Replacements in a minibinder against glucose-inhibited division protein B from Actinomycetota

Target sequence, possibly one domain of the protein: MPGGEFVDCGAGAGLVGVLLALELPASRWTLVDASERRCDMAARAVVAAGLTARVVVEHSPIEGVASRSDAREAFDGMVARLFGPASELAECGLPLLRTGGSLVVSVSAETRRQWEGMPLRARTGCELSGQWSTQHGSFISITRVRGAPAGLPRRRAARRRVPLMQEESQQL

Starting binder: MKSLSDKYFKDISELVTELLKGMPPSNPKSAKHFKKIVKLYLEALEDDDDYDFDFDDTLHEIIHGYAIIRVALKHVYRRR

Predicted structure:
Amino acid sequence: MPGGEFVDCGAGAGLVGVLLALELPASRWTLVDASERRCDMAARAVVAAGLTARVVVEHSPIEGVASRSDAREAFDGMVARLFGPASELAECGLPLLRTGGSLVVSVSAETRRQWEGMPLRARTGCELSGQWSTQHGSFISITRVRGAPAGLPRRRAARRRVPLMQEESQQL
Amino acid sequence: MKSLSDKYFKDISELVTELLKGMPPSNPKSAKHFKKIVKLYLEALEDDDDYDFDFDDTLHEIIHGYAIIRVALKHVYRRR
Repeated sequence: MPGGEFVDCGAGAGLVGVLLALELPASRWTLVDASERRCDMAARAVVAAGLTARVVVEHSPIEGVASRSDAREAFDGMVARLFGPASELAECGLPLLRTGGSLVVSVSAETRRQWEGMPLRARTGCELSGQWSTQHGSFISITRVRGAPAGLPRRRAARRRVPLMQEESQQL
Repeated sequence: MKSLSDKYFKDISELVTELLKGMPPSNPKSAKHFKKIVKLYLEALEDDDDYDFDFDDTLHEIIHGYAIIRVALKHVYRRR
């Protein structure tokens, strides 16, 4: 049985990605975090769980992962907890999903509105595919339904000037 | 450092045990591994000279992390 390829975006100390790797025993995981200190913690968690054969830790902002051609549309799934603005995760994270792959992301009331207000299909080739509220947090899923637009992620300056929250005035 | 950190970390570990009892993972070994990873996380926070430990925020981050795991497995990635 082939396993899936997964990313934990902003993996922190690895709490989420390591447990998901254990619960999905055929899966391979990339734990991405921009903090060297948190990556060192995650690497220790990976060793402690006996997962070094199929879980890797990558010290990088998610944009760095998204810039690699071999990572584009390479992943069956992704998780992210309160990653910051929805537009950044949409721009830098969603291009990593293959068609049929899904992101599960935590949301506040504000970031939920950001995702719901985004022209997600037109701008990213993805769509909202589920939502859940629990006593311990609120979550949505986003699934790739079309190929990733070649122009994403845009350069940081463009992302800061015109976030994906709204339709661009010069969209193709 | 031993006394205050050990007390708070023991309390968090007990609350995590209650969390796992109420929402058990499907793989029995996952509960043991999660508790071990939580312990490593807490030890790393204690070692951070600039970290101002907050019990409620730390516990919330752990519980919230487990909540996304349960949602992802149950509803999205088809974990039984």

All structures and effects described here are computed predictions, and none has been checked by experiment.

The first design, Pro25→Lys/Tyr41→His/Ile68→Val, scores below the starting binder and is set aside. On the binder's third helix, Ile68 packs against the target's Val16, Arg81, Val104, Val105 and Phe139. The shorter valine reaches only Arg81 and Phe139, suggesting an underfilled pocket. His41, on the second helix, loses the target's Leu15, while loop position 25 has little contact with either residue.

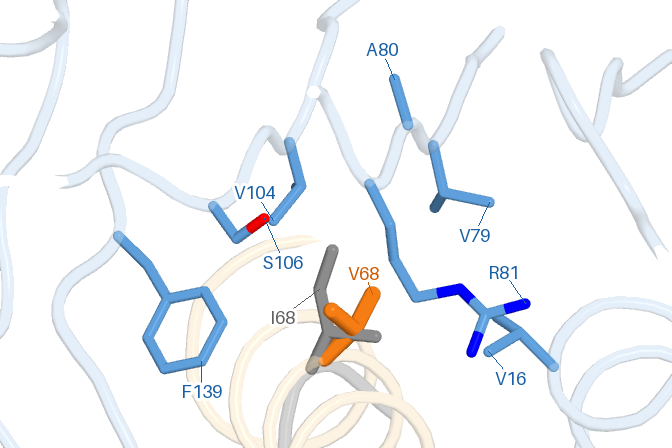
Ile68→Val near the target's Val16, Arg81, Val104 and Phe139, with the old side chain gray, the new one orange and target residues blue. Dashes in these pictures mark polar contacts in a single prediction; the text counts only contacts that most of the models share.

Ala44→Leu/Asp48→Tyr/Asp50→His/Ile68→Leu is predicted to be advantageous and becomes the best design so far. Leu44 extends the second helix's packing from the target's Met41 to Arg44 and Ala45. Tyr48 trades a salt bridge with the target's Arg37 for packing and hydrogen bonds around Arg37, Asp40 and Arg44. Leu68 keeps most of isoleucine's contacts, and His50 makes no lasting ones. The broader coverage may explain the gain.

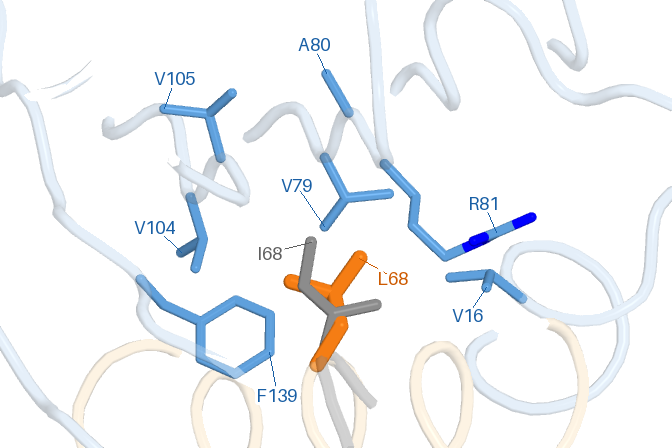
Ile68→Leu among the target's Val16, Arg81, Val104 and Phe139.

Tyr48→Val/Asp49→Leu/His64→Ser/Gly65→Ala is predicted to be tolerated, without displacing the best design so far. Val48 and Leu49 pack on the target's Arg37 and Met41 but give up hydrogen bonds and a salt bridge. Ser64 still hydrogen-bonds to the target's Arg81, and Ala65 reaches its Leu15. New packing may offset the lost polar contacts.

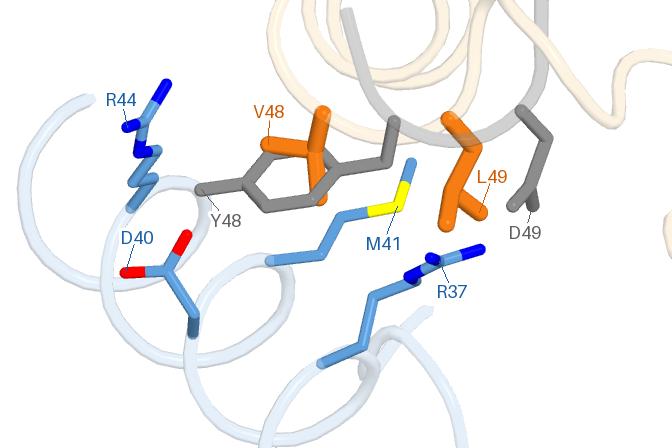
Tyr48→Val/Asp49→Leu beside the target's Arg37, Asp40, Met41 and Arg44.

For Leu45→Phe/Glu61→Arg/His75→Glu/Arg78→Phe, the predicted effect is negative. Binder residue 61 exchanges a salt bridge with the target's Arg81 for a nearby like charge, and Phe78 loses a salt bridge with the target's Glu23. These electrostatic costs plausibly outweigh Phe45's added contact with the target's Ala13. Glu75 stays against the target's Trp132.

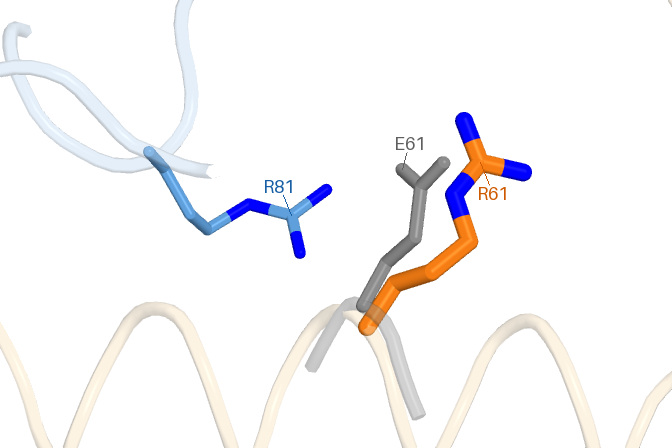
Glu61→Arg next to the target's Arg81.

Leu40→Met/Asp47→Gln/Leu73→Asp/Val76→Ile is expected to hurt. The binder's Leu73 lies against the target's Leu20, Glu23 and Leu24, so aspartate both removes hydrophobic packing and brings a negative charge near Glu23. Gln47 loses the salt bridge to the target's Arg44, and Ile76 loses its Trp132. Met40 preserves leucine's contacts.

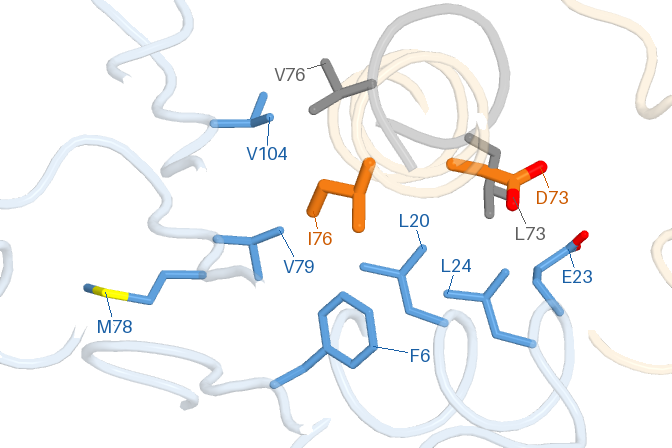
Val76→Ile/Leu73→Asp near the target's Leu20, Glu23, Leu24 and Val104.

Leu19→Ile/Leu44→Phe/Asp47→Asn/Val76→Ile is expected to be a weaker binder than the best design so far. Ile19, on the first helix, leaves the target's His136, Phe44 retains only its Met41, and neutral Asn47 cannot form the salt bridge to its Arg44. Ile76 moves toward the target's Pro2 and Phe6. The whole binder shifts, making individual effects hard to separate.

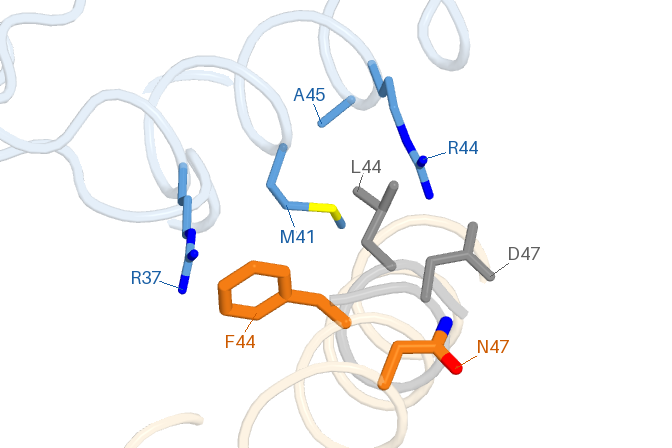
Leu44→Phe/Asp47→Asn opposite the target's Arg37, Met41, Arg44 and Ala45.

His33→Ser/Tyr41→Glu/Tyr48→Phe/Glu61→Lys scores about level with the best design so far and is not retained. Ser33 and Glu41 only graze the target, Phe48 loses all of tyrosine's steady contacts, and Lys61 replaces the salt bridge to the target's Arg81 with a backbone hydrogen bond. The binder's Ser26 and Asn27 gain hydrogen bonds, but the contacts do not fully explain this tolerance.

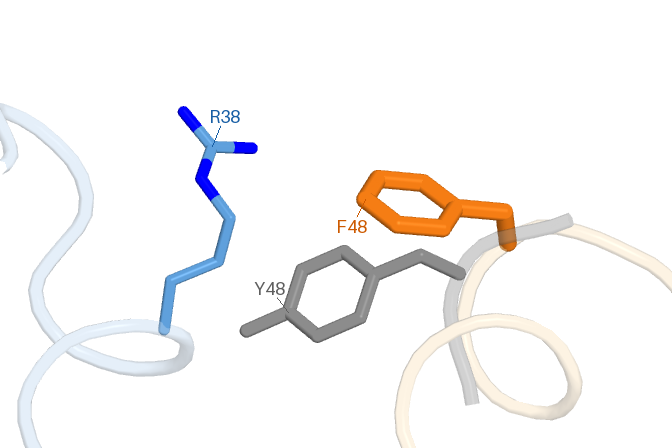
Tyr48→Phe with the target's Arg38, the old binder superposed on the new pose.

His33→Asn/Tyr41→Val/Leu45→Tyr/Ala72→Thr is expected to help and is carried forward. Where Ala72 hardly reaches the target, threonine packs on its Leu20 and Val79, perhaps filling a gap beneath the third helix. Val41 contacts the target's Leu15 instead of Ala13, and Tyr45 stays on its Met41. Asn33 keeps the target's Leu22 but drops a hydrogen bond to Glu23.

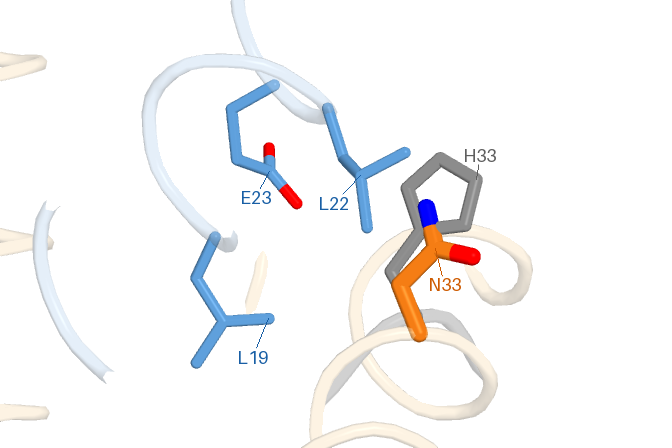
His33→Asn beside the target's Leu19, Leu22 and Glu23.

Ser30→Lys/Ile37→Met/Leu40→Glu/Tyr48→Ile scores far below the best design so far. The binder's Ile37 sits among the target's Leu15, Val18, Leu19 and Leu22, and methionine loses the first and last of these while gaining Ala49. Charged Glu40 gives up packing on the target's Ala45 and Ala48, Lys30 loses the hydrogen bond to its Glu23, and Ile48 covers less than tyrosine. Together these probably loosen the second helix.

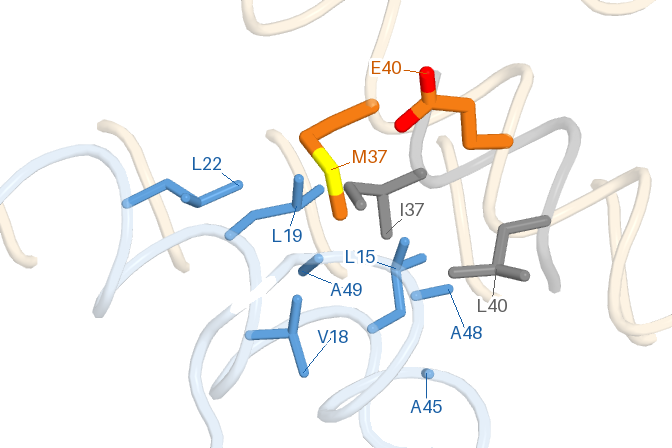
Ile37→Met/Leu40→Glu facing the target's Leu15, Val18, Leu19, Leu22, Ala45 and Ala48.

Met23→Glu/Val38→Met/Thr72→Ser is predicted to be damaging. The binder's loop residue Met23 rests on the target's Thr134 and His136, whereas glutamate finds no stable partner. Ser72, lacking threonine's methyl group, keeps the target's Leu20 but loses Val79. Position 38 is marginal either way, so lost packing at the other two is the likelier cause.

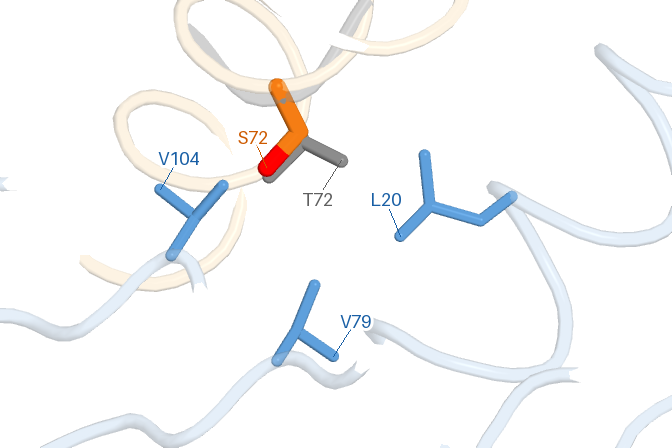
Thr72→Ser near the target's Leu20, Val79 and Val104.

The predicted effect of Leu19→Met/Asn33→His/Ile37→Trp/Asp49→Glu is strongly negative. Trp37 retains only Leu15 of the target's hydrophobic patch, suggesting that its ring is too bulky to settle there. Glu49 loses the salt bridge to the target's Arg37 despite keeping the charge, and Met19 only brushes its His136. His33, like asparagine, packs on the target's Leu22.

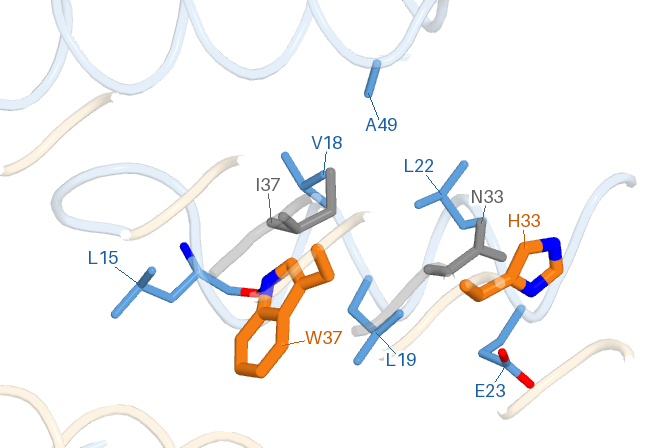
Ile37→Trp/Asn33→His against the target's Leu15, Val18, Leu19 and Leu22.

Asp47→Glu/His64→Ser/His75→Asp scores above the best design so far and takes its place. Glu47 preserves the salt bridge to the target's Arg44. Ser64 keeps the hydrogen bond to its Arg81 while releasing Leu82 and Phe139, and Asp75 retains only its Val104. The replaced residues thus touch less, and the gain may come from new salt bridges elsewhere, joining the binder's Asp49 and Arg70 to the target's Arg38 and Glu23, respectively.

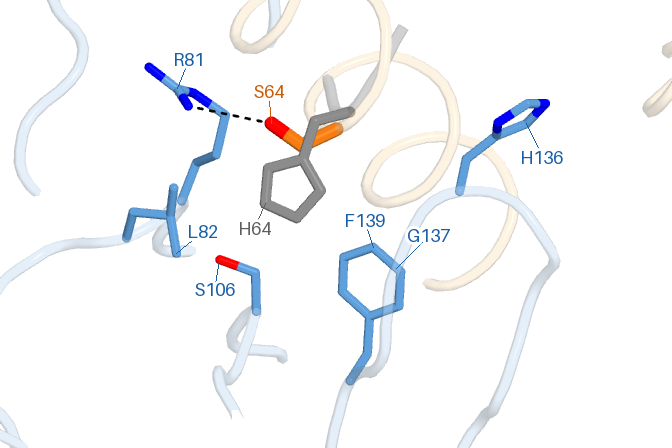
His64→Ser near the target's Arg81, Leu82 and Phe139.

Leu19→Phe/Leu40→Asn/Gly65→Glu is expected to hurt substantially. Phe19 stays on the target's His136, but the binder's nearby Met23 loses its packing. Polar Asn40 makes only glancing contact with the target's Ala45 and Ala48. Glu65 adds contacts with the target's Leu15, Val16 and Arg81, though a charge beside two hydrophobic residues may be costly.

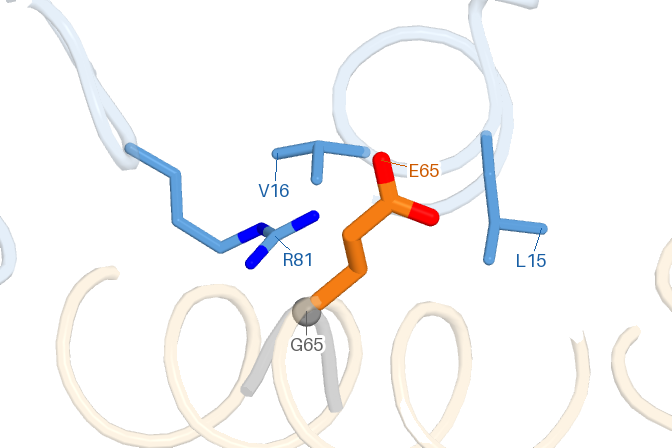
Gly65→Glu beside the target's Leu15, Val16 and Arg81.

Leu19→Phe/Ile63→Ala/Ile69→Val/Val71→Ala is expected to be a much weaker binder. Ala63 no longer reaches the target's His136, and Ala71 keeps its Phe139 but loses Trp132. Phe19 and Val69 retain their partners. Trimming three side chains probably thins the third helix's packing, although Phe19, shared with the previous design, may also contribute.

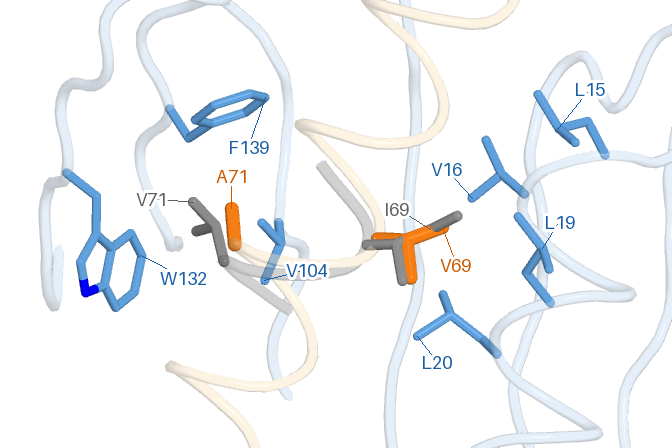
Ile69→Val/Val71→Ala opposite the target's Val16, Leu19, Leu20, Trp132 and Phe139.

Glu18→Tyr/Leu40→Asn/Ile69→Val scores below the best design so far. Tyr18 adds a first-helix contact with the target's His136, while Asn40 again largely withdraws from its Ala45 and Ala48. Val69 still meets the target's Val16, Leu19 and Leu20, but with one carbon fewer it may fit less snugly.

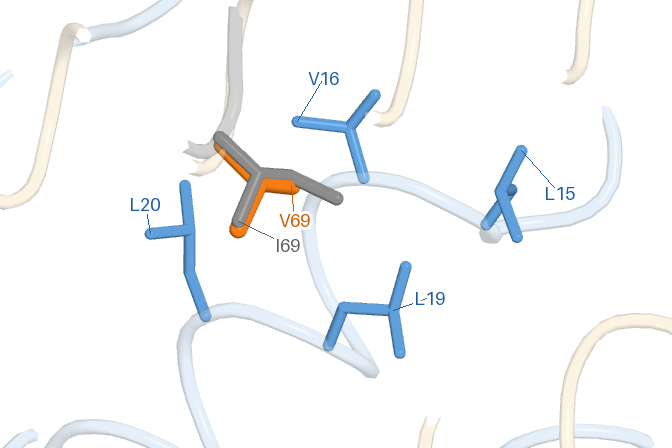
Ile69→Val against the target's Leu15, Val16, Leu19 and Leu20.

Ser30→Arg/Asp49→Gln/Ile62→Trp/Leu68→Met is predicted to be severely damaging, despite several new contacts. Arg30 forms a salt bridge with the target's Glu23, Trp62 packs on its Leu15, and Met68 spreads further across its strands. However, Gln49 loses the salt bridges to the target's Arg37 and Arg38, and the binder's Leu19 and Met23 leave the target's His136. These losses may outweigh the additions.

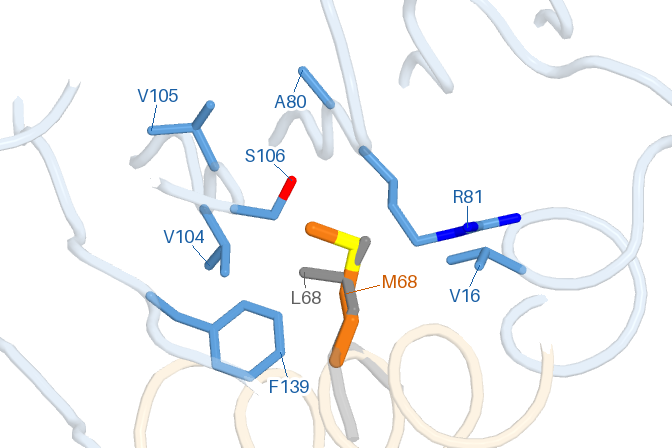
Leu68→Met among the target's Val16, Arg81, Val104, Ser106 and Phe139.

For Ile37→Phe/Ile62→Tyr/Ile63→Tyr/Leu73→Tyr, the predicted effect is markedly negative, and the binder adopts a different pose. Phe37 loses the target's Leu19 and Leu22, while Tyr73 leaves its Leu20 and Glu23 for Pro2 and Gly3. Tyr62 and Tyr63 gain the target's Leu19 and Phe139, respectively. The added rings may be too large for the original fit.

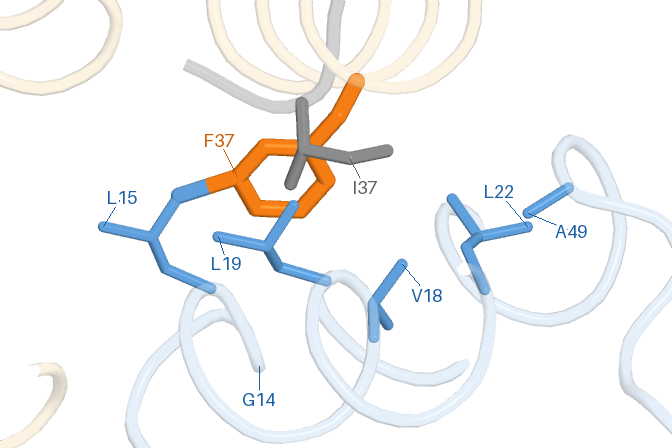
Ile37→Phe near the target's Leu15, Val18, Leu19 and Leu22.

Gly22→Asn/Glu61→Phe/Ile63→Glu/Leu73→Asn is expected to hurt, and the pose shifts. Phe61 packs broadly around the target's Val16 and Arg81, and Glu63 hydrogen-bonds to its Thr134, while Asn22 has no lasting contact. Asn73 abandons the target's Leu20, Glu23 and Leu24, and the binder's Leu19 and Met23 again lose their packing, which may account for the decline.

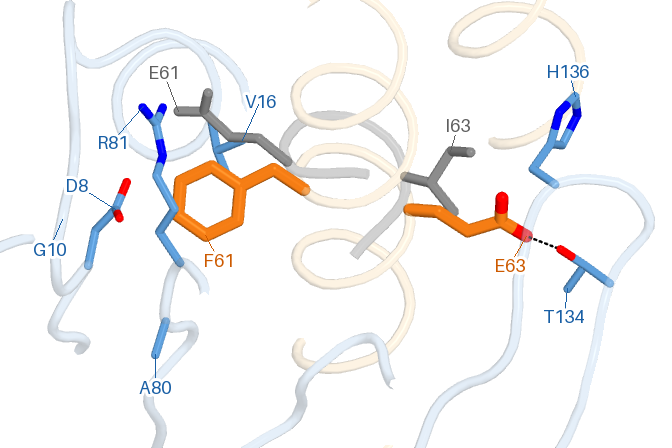
Glu61→Phe/Ile63→Glu near the target's Val16, Arg81, Thr134 and His136, with the old binder superposed on the new pose.

The best design overall combines Ala44→Leu/Asp48→Tyr/Asp50→His/Ile68→Leu, His33→Asn/Tyr41→Val/Leu45→Tyr/Ala72→Thr and Asp47→Glu/His64→Ser/His75→Asp. It scores far above the starting binder, and its interface is predicted with confidence.

Final binder: MKSLSDKYFKDISELVTELLKGMPPSNPKSAKNFKKIVKLVLELYEEYDHYDFDFDDTLHEIISGYALIRVTLKDVYRRR

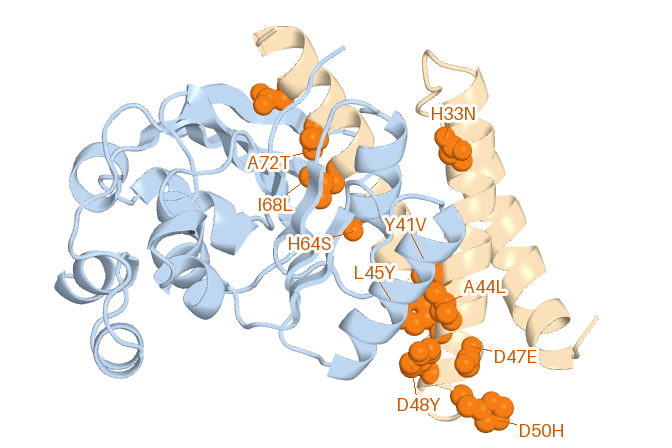
The final complex, with the target pale blue, the binder pale orange and side chains that differ from the start as orange spheres.

Because replacements always come in groups, preferences at single positions are inferred. The predictions favor medium-sized aliphatic side chains on the target's hydrophobic surfaces. On the binder's second helix, Ile37 covers the target's Leu15, Val18, Leu19 and Leu22, while Leu40 and Leu44 cover the stretch from its Met41 to Ala48. On the third helix, Leu68, Ile69, Val71, Thr72 and Leu73 span the target's Val16, Leu20, Leu24, Val79, Val104, Trp132 and Phe139. The binder's Leu19, Met23 and Ile63 gather around the target's His136.

At the edges, the predictions favor acidic binder residues at 47 and 49, facing the target's Arg44, Arg37 and Arg38, and the binder's Ser30 and Arg70 beside the target's Glu23. Binder positions 33, 41, 48 and 64 appear more permissive. The changes to avoid in the binder are aromatic rings or methionine at 37, polar residues at 40 or 73, long basic residues at 30, and shorter side chains at 68, 69, 71 or 72. Additional contacts appear to offer little when they come at the expense of this packing.